# Fitting a nanobody to AcaC

The chosen site on the bacterial protein AcaC mixes greasy side chains and proline rings with charged groups and exposed backbone. The chemical problem for a nanobody is to cover the nonpolar patches without stranding polar groups that water would otherwise satisfy.

Target sequence: MIIIQDYINALKKGKIFGSKCNKCGSVTIPPHPVCPDCGNFEMDLFEIKSEGEVKSFTIIYIPPEQFKEESPYIVAIVSLNDGGGSILGRLLEVDPNNPENIKIGMKVKFEPLLKNDKIVVAFRPV

Starting nanobody: QVQLQESGGGLVQAGGSLRLSCAASGNISNIDAMGWYRQAPGKERELVAGISSFGNTAYADSVKGRFTISRDNAKNTVYLQMNSLKPEDTAVYYCAVPRLDRRVPPTLYYYWGQGTQVTVSS

This is the structural model for those sequences.
């Protein structure tokens, strides 16, 4: 059983974990006891150390209240290189006002942000 | 916010049965699963059973074959049928909803009910 305290404890040691569904391969950060995509309860801890590639993106112009001062920003689905599946996160260091610079297949590196005392899943170009 | 209300606890003799109910209300969209946890005095809270929004179920080994979780989606209510009860099943039973906020970043948190006491006497 994956417990949120294990995730927090790993963060204190500079490690970030998600959960990976044993059935469909979906990766969730923080770890989730049930797969949000297929409902399977067999979830394994998966350490995120990986580079990956952008598979799709969108630009958020009207964000949730907690992020209103950060708009516009880019959200991307990233395919992780070492068999880690795909994950949704923020794409950093690319100007959302110049979307031509966002390329499907561009290589990115996991680099989480500390924002408002929360860890934000994020990536930057390599 | 999600509110959870448990009912159905009580005192029962070993070998007996109880049925727990948990009604969910409030902002109940995007619930991935509902489940039951229990906590005996001096012990950590442990998973008993869960049911996903897709209908998959999971059970702790200690209750497999004796407990059955089910869901009535029209009533947003989850049931735990507890048969062949043993004194070691004595605990406060909590309904729980793990909630994954799918905004970026994805965030997991839990909503808990207030708990219902189950006491199994020898």

Every structure and outcome here is computed, and none comes from a laboratory measurement. Numbering is sequential along each chain, with no antibody scheme applied. All edits are to the binder, and each variant is built on and compared with the incumbent, the best design so far. Edits are discarded unless stated otherwise.

## The CDR2 face

What is the predicted binding outcome of p.Asn56Ile?

Result: A reduction. Binder Asn56 rests against target Gly39 and Phe41, whereas the variant cannot be placed reliably. Isoleucine might seem a natural partner for an aromatic ring, but its branched shape may fit this spot less well than a flat, polar amide.

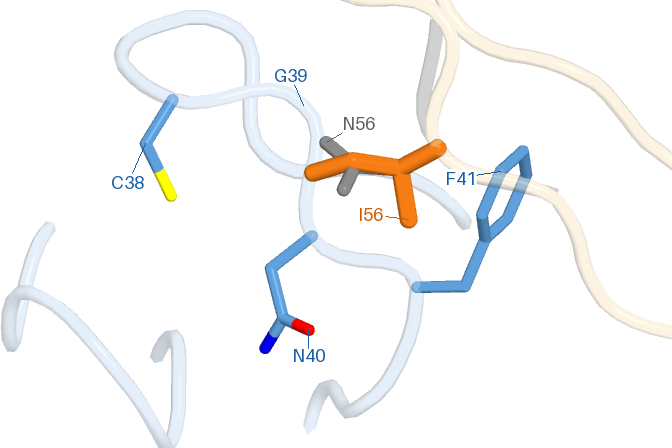
The p.Asn56Ile edit is overlaid on the earlier pose near target Gly39 and Phe41, with the old side chain gray, the new one orange and target residues blue. Each close-up shows one of several predicted models, with close polar atoms joined by dashes; some don't hold up in repeat predictions, and the text doesn't count them.

Predict the consequence of p.Phe54Asp for target engagement.

Result: Probably weaker engagement. Binder Phe54 covers target Asp37, Cys38 and Gly39. No dependable pose emerges with aspartate, which plausibly sacrifices that broad cover while bringing a negative charge near the target's own Asp37.

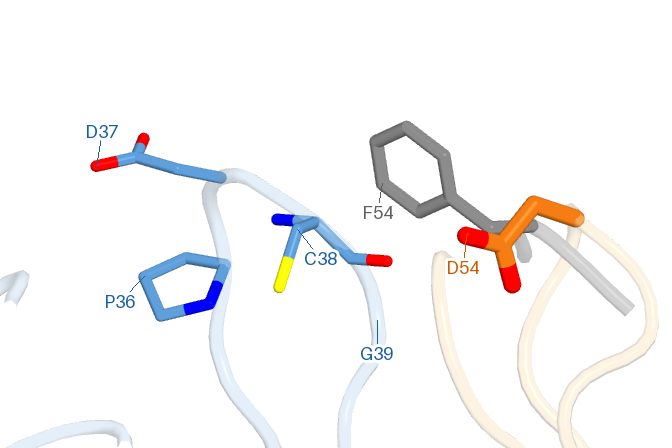
The p.Phe54Asp edit is overlaid on the earlier pose beside target Asp37, Cys38 and Gly39.

Is binding predicted to be tighter or looser after p.Ser52Ala?

Result: Looser. Binder Ser52 hydrogen-bonds to the backbone of target Gly39 and nestles against that residue and Phe41. The variant's placement is uncertain, but alanine is serine without its hydroxyl, so the missing bond is the likely cause.

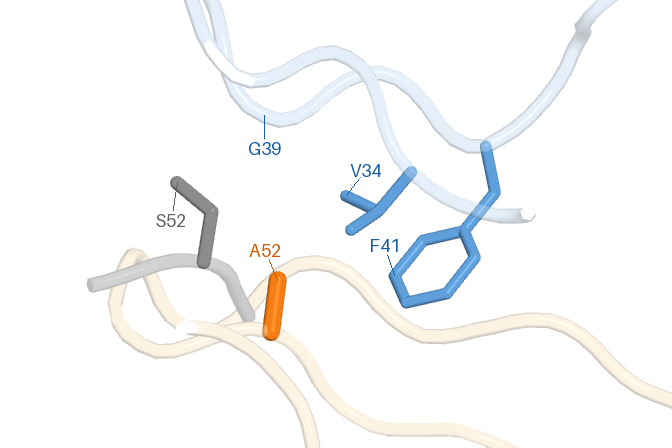
The p.Ser52Ala edit is shown with target Val34, Gly39 and Phe41.

Would p.Ser52Ile + p.Leu100Ala be predicted to mature affinity?

Result: No, predicted affinity erodes. Isoleucine cannot supply the binder's Ser52 hydroxyl, and alanine shortens Leu100, a CDR3 residue lying on target Thr28 and His32. With both edits together and no trustworthy pose, the blame cannot be divided.

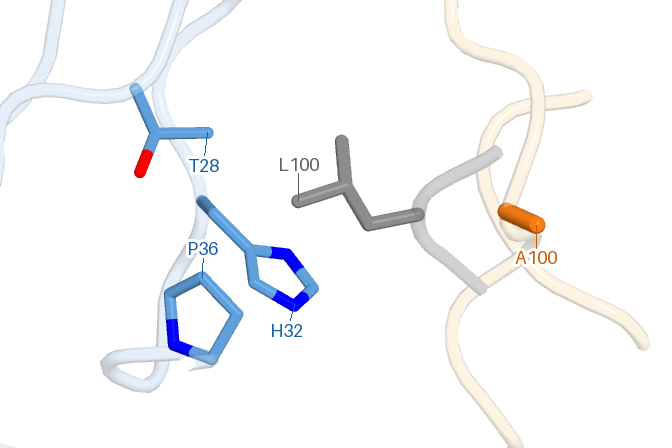
The p.Leu100Ala edit is overlaid on the earlier pose near target Thr28, His32 and Pro36.

Relative to the incumbent, would p.Ile51Leu be expected to raise or lower binding?

Result: Neither; it would likely leave binding about the same. Binder Ile51 only grazes target Phe41, so exchanging it for an isomer may matter little. The variant's pose is unresolved, which leaves some doubt, and the incumbent stays.

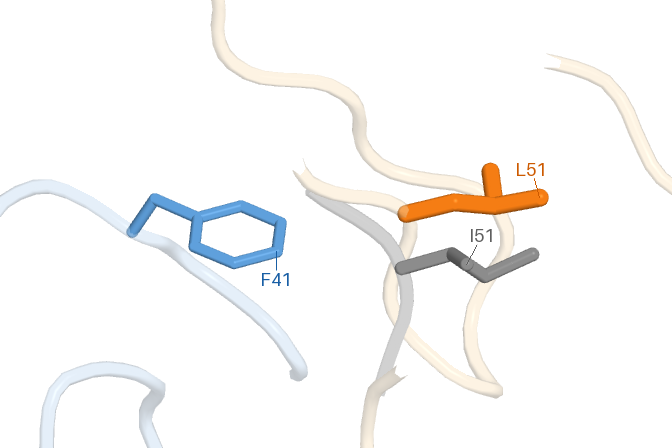
The p.Ile51Leu edit is shown with target Phe41.

If the p.Ser52Arg variant were made, would it be expected to lose grip on the target?

Result: Yes, its predicted grip loosens. No convincing arrangement replaces binder Ser52's contacts with target Gly39 and Phe41. Arginine can donate hydrogen bonds, but it is probably too long to do so where serine fits.

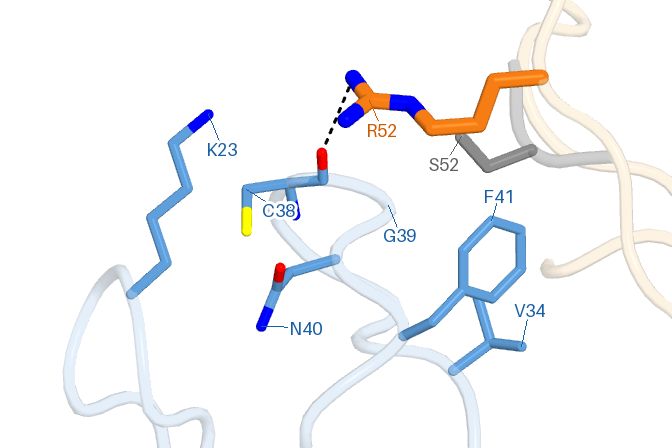
The p.Ser52Arg edit is shown with target Val34, Cys38, Gly39 and Phe41.

What is the predicted binding outcome of p.Ser52Gly?

Result: A reduction. The pose is again uncertain. Because smaller and larger replacements both fare worse, crowding alone cannot explain binder position 52. All lack serine's short hydroxyl, suggesting that the bond to target Gly39 matters.

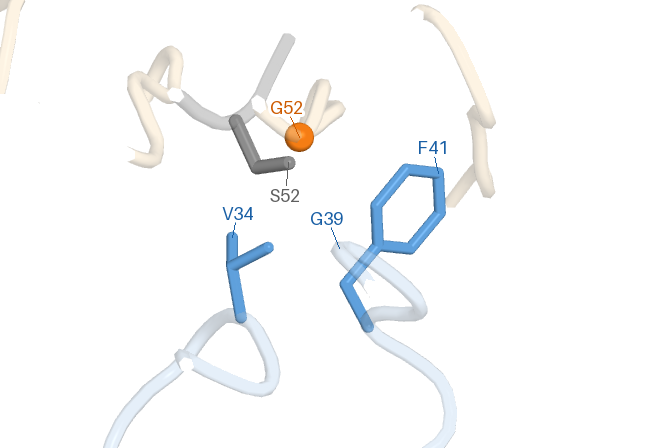
The p.Ser52Gly edit is shown with target Val34, Gly39 and Phe41.

## The middle of CDR3 and the CDR2 flank

Predict the consequence of p.Arg103Lys + p.Val104Thr for target engagement.

Result: Probably stronger engagement, and this variant becomes the incumbent. Binder Arg103 has no consistent partner, and its lysine replacement merely brushes target Leu88. Binder Val104 lies on target Leu88 and Gly89, whereas Thr104 sits against target Val75 and uses its own backbone to hydrogen-bond to target Tyr73. The loop may be seating differently, though neither edit can be credited alone.

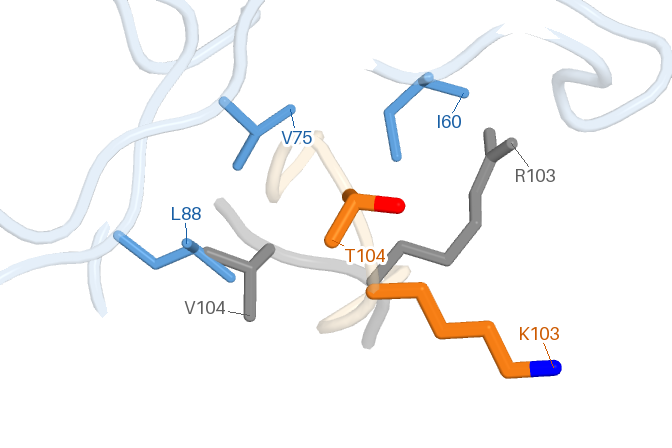
The p.Arg103Lys + p.Val104Thr edits are shown near target Ile60, Val75 and Leu88, with the old binder overlaid on the new pose.

Is binding predicted to be tighter or looser after p.Leu100Asp + p.Pro106Ala?

Result: Looser. In the incumbent, Leu100 covers target Thr28, Pro30 and His32, while binder Pro106 touches target Leu88 and Val121 and pairs with the latter's backbone. The variant has no reliable pose. Burying a charge could be costly, as could relaxing a proline-stiffened loop, and the two effects are not separated.

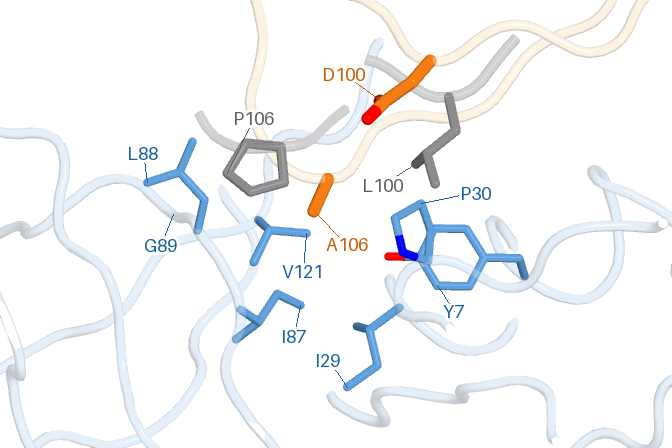
The p.Leu100Asp + p.Pro106Ala edits are shown with target residues including Pro30, Leu88 and Val121.

Would p.Phe54Met + p.Asp101Tyr be predicted to mature affinity?

Result: No, predicted affinity erodes sharply. The edits remove the binder's Phe54 ring from target Asp37, Cys38 and Gly39, along with its Asp101 carboxylate, which hydrogen-bonds to target Gln66. Flexible methionine and bulky tyrosine may both be poor substitutes, but no credible pose shows what either does.

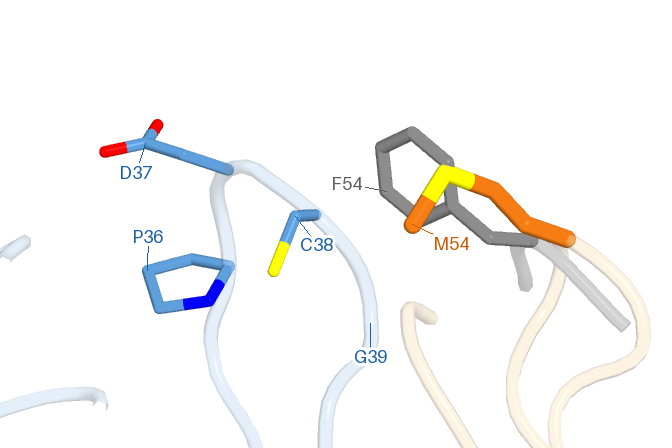
The p.Phe54Met edit is overlaid on the earlier pose beside target Asp37, Cys38 and Gly39.

Relative to the incumbent, would p.Ala58Asp be expected to raise or lower binding?

Result: Raise it, most likely, so Asp58 is carried forward. Both alanine and aspartate at this CDR2 position touch target Phe41, so the contacts do not explain the gain. An attraction between the carboxylate and the target's nearby amino terminus at Met1 is one possibility.

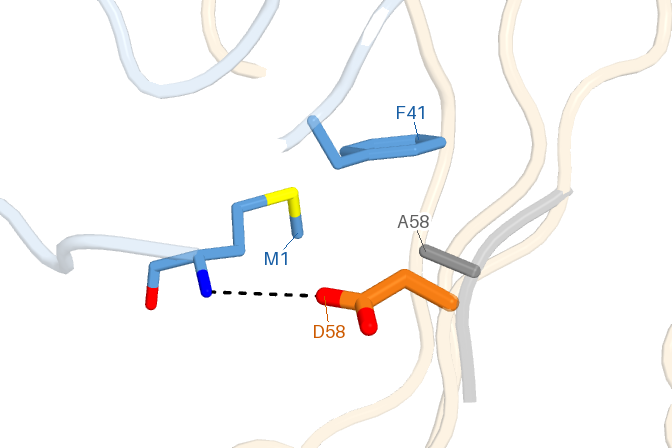
The p.Ala58Asp edit is shown with target Met1 and Phe41.

If p.Asn56Ile were made in this incumbent, would it be expected to lose grip on the target?

Result: Yes, its predicted grip loosens greatly. Binder Asn56 touches target Gly39 and Phe41, but Ile56 meets Cys38 and Gly39 in a shifted pose. Binder Asp32 leaves target Pro36, and framework Tyr37 leaves target Met1 and Ile3. The edit fares worse in both backgrounds, suggesting that asparagine helps seat this face.

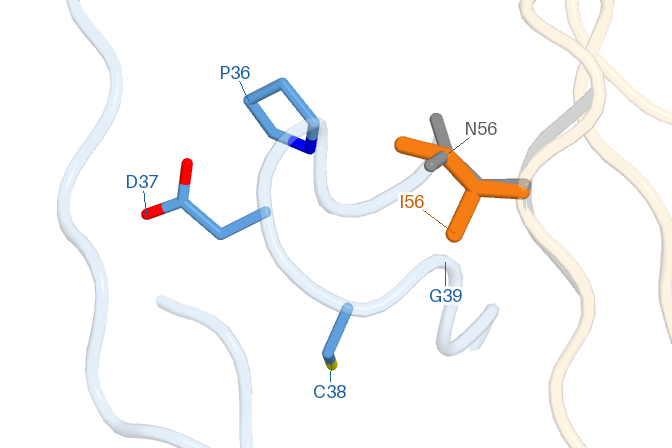
The p.Asn56Ile edit is shown near target Asp37, Cys38 and Gly39, with the old binder overlaid on the new pose.

## Along the length of CDR3

What is the predicted binding outcome of p.Tyr109Trp?

Result: A large reduction. Binder Tyr109 lies against target Gln66 and Lys118 and hydrogen-bonds to Gln66. The tryptophan variant finds no well-defined pose, perhaps because its wider ring cannot reproduce tyrosine's fit or the reach of its hydroxyl.

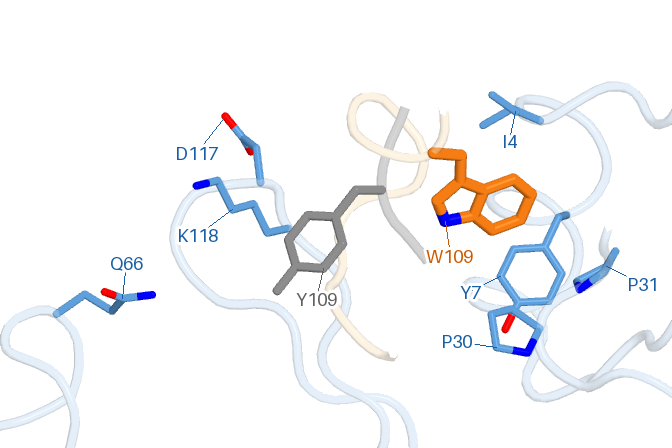
The p.Tyr109Trp edit is shown with target residues including Gln66, Asp117 and Lys118.

Predict the consequence of p.Arg102Ser for target engagement.

Result: Probably weaker engagement. Binder Arg102 rests on target Pro36 and forms a salt bridge with Asp37, while serine makes no lasting contact. Further along the binder, Thr104 loses its hydrogen bond to target Tyr73, Pro105 leaves target Arg90, and Pro106 loses its backbone pairing with target Val121. Arginine appears to steady the loop.

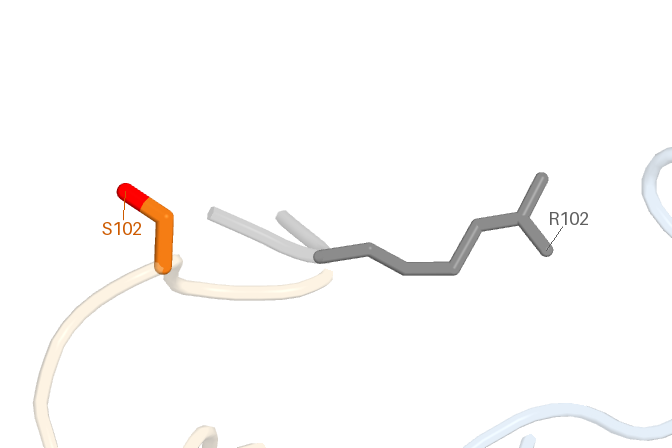
The p.Arg102Ser edit is shown with the old binder overlaid on the new pose and no target residue close enough to draw.

Is binding predicted to be tighter or looser after p.Arg102Lys?

Result: Looser. Lysine keeps the positive charge yet holds neither target Pro36 nor Asp37. Binder Pro105, Pro106 and Leu108 also lose contact with target Arg90, Val121 and Pro30, respectively. Taken with serine, this suggests that arginine's reach and flat guanidinium group matter beyond charge alone.

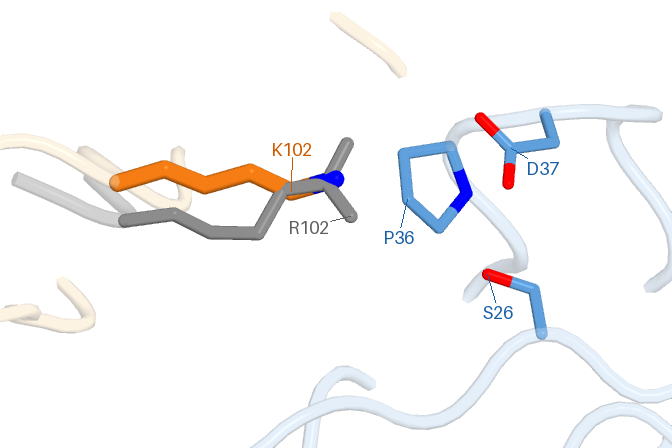
The p.Arg102Lys edit is shown with target Ser26, Pro36 and Asp37.

Would p.Tyr110Asn be predicted to mature affinity?

Result: No, predicted affinity erodes severely. Binder Tyr110 covers target Ile3 and Ile4, hydrogen-bonds to the backbone of Ile2, and pairs its own backbone with target Asp117. The variant's placement is unreliable. Asparagine is probably too short and polar to replace a ring against these isoleucines.

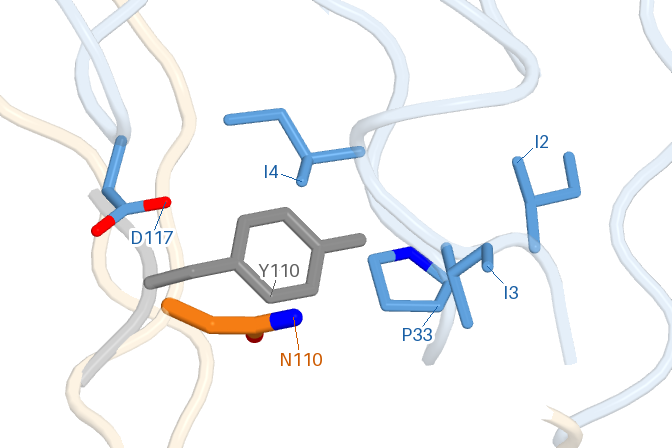
The p.Tyr110Asn edit is overlaid on the earlier pose near target Ile2, Ile3, Ile4 and Asp117.

Relative to the incumbent, would p.Leu108Tyr be expected to raise or lower binding?

Result: Lower it, most likely. Binder Leu108 touches target Pro30 and Ile119 and pairs with the Ile119 backbone. Tyrosine keeps these contacts and also reaches target Ile4, Pro31, His32 and Pro33. However, binder Leu100 loses target Pro30, and binder Tyr109 loses target Gln66. The larger ring seems to gain surface at its neighbours' expense.

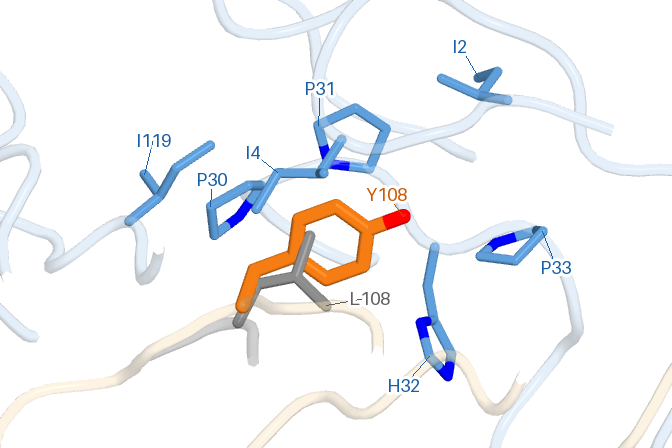
The p.Leu108Tyr edit is shown with target residues including Ile4, Pro30, His32 and Ile119.

If the p.Pro98Ile variant were made, would it be expected to lose grip on the target?

Result: No, its predicted grip tightens, and it becomes the incumbent. Ile98 keeps proline's contacts with target His32 and Pro33 and extends to target Ile4, plausibly filling a nonpolar gap. Binder Asp32 and Leu108 now lean on target His32, and binder Thr104 trades target Val75 for Ile60. The gain comes although binder Asp32 leaves target Pro36 and binder Tyr110 loses its bond to target Ile2.

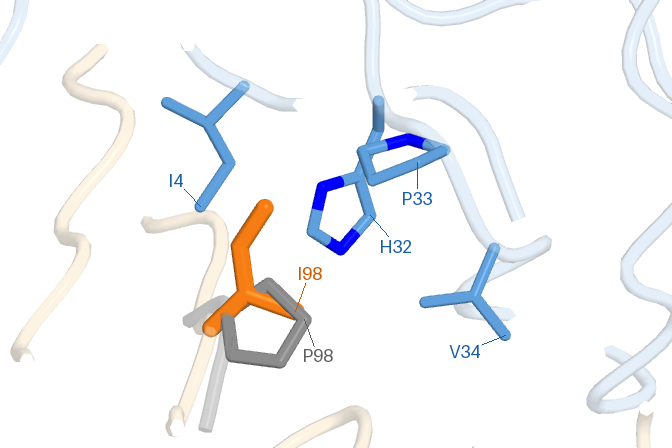
The p.Pro98Ile edit is shown with target Ile4, His32, Pro33 and Val34.

## The assembled interface

The best design carries p.Ala58Asp + p.Pro98Ile + p.Arg103Lys + p.Val104Thr. It is predicted to bind far better than the starting nanobody, with moderate confidence in the modelled interface. In this complex, binder Asp58 also hydrogen-bonds to the backbone of target Met1.

Final sequence: QVQLQESGGGLVQAGGSLRLSCAASGNISNIDAMGWYRQAPGKERELVAGISSFGNTDYADSVKGRFTISRDNAKNTVYLQMNSLKPEDTAVYYCAVIRLDRKTPPTLYYYWGQGTQVTVSS

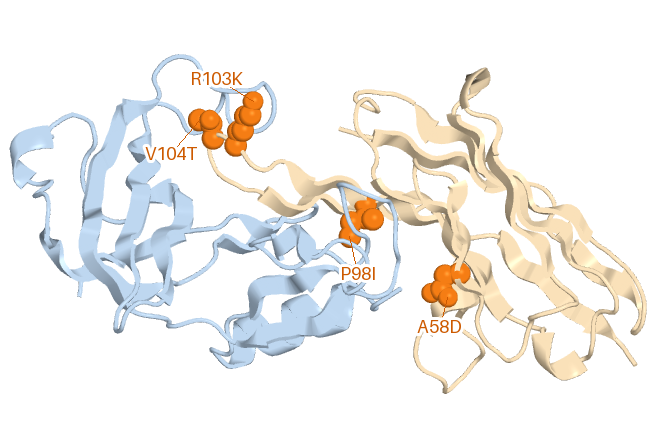
The whole final complex shows the target in pale blue, the binder in pale orange and the side chains that differ from the start as orange spheres.

## What AcaC wants from a binder

Around target Gly39 and Phe41, the predictions favor a binder with a small hydroxyl at 52, an aromatic ring at 54, an amide at 56 and aspartate at 58. Over target Ile4, His32 and Pro33, they favor isoleucine at binder position 98, with leucines nearby at 100 and 108.

Elsewhere in CDR3, they favor Arg102 facing target Asp37, Tyr109 beside target Gln66, and Tyr110 against target Ile4. Binder residues 106, 108 and 110 pair their backbones with target Val121, Ile119 and Asp117, an arrangement that looks worth preserving. Support for the binder's Lys103, Thr104, Leu100 and Pro106 comes only from combined edits.

The predictions disfavor removing the binder's Ser52 hydroxyl, putting isoleucine at 56 or aspartate at 54, treating lysine as equivalent to Arg102, shrinking Tyr110, or enlarging 108 and 109. Extra surface appears useful only when the surrounding loop can accommodate it.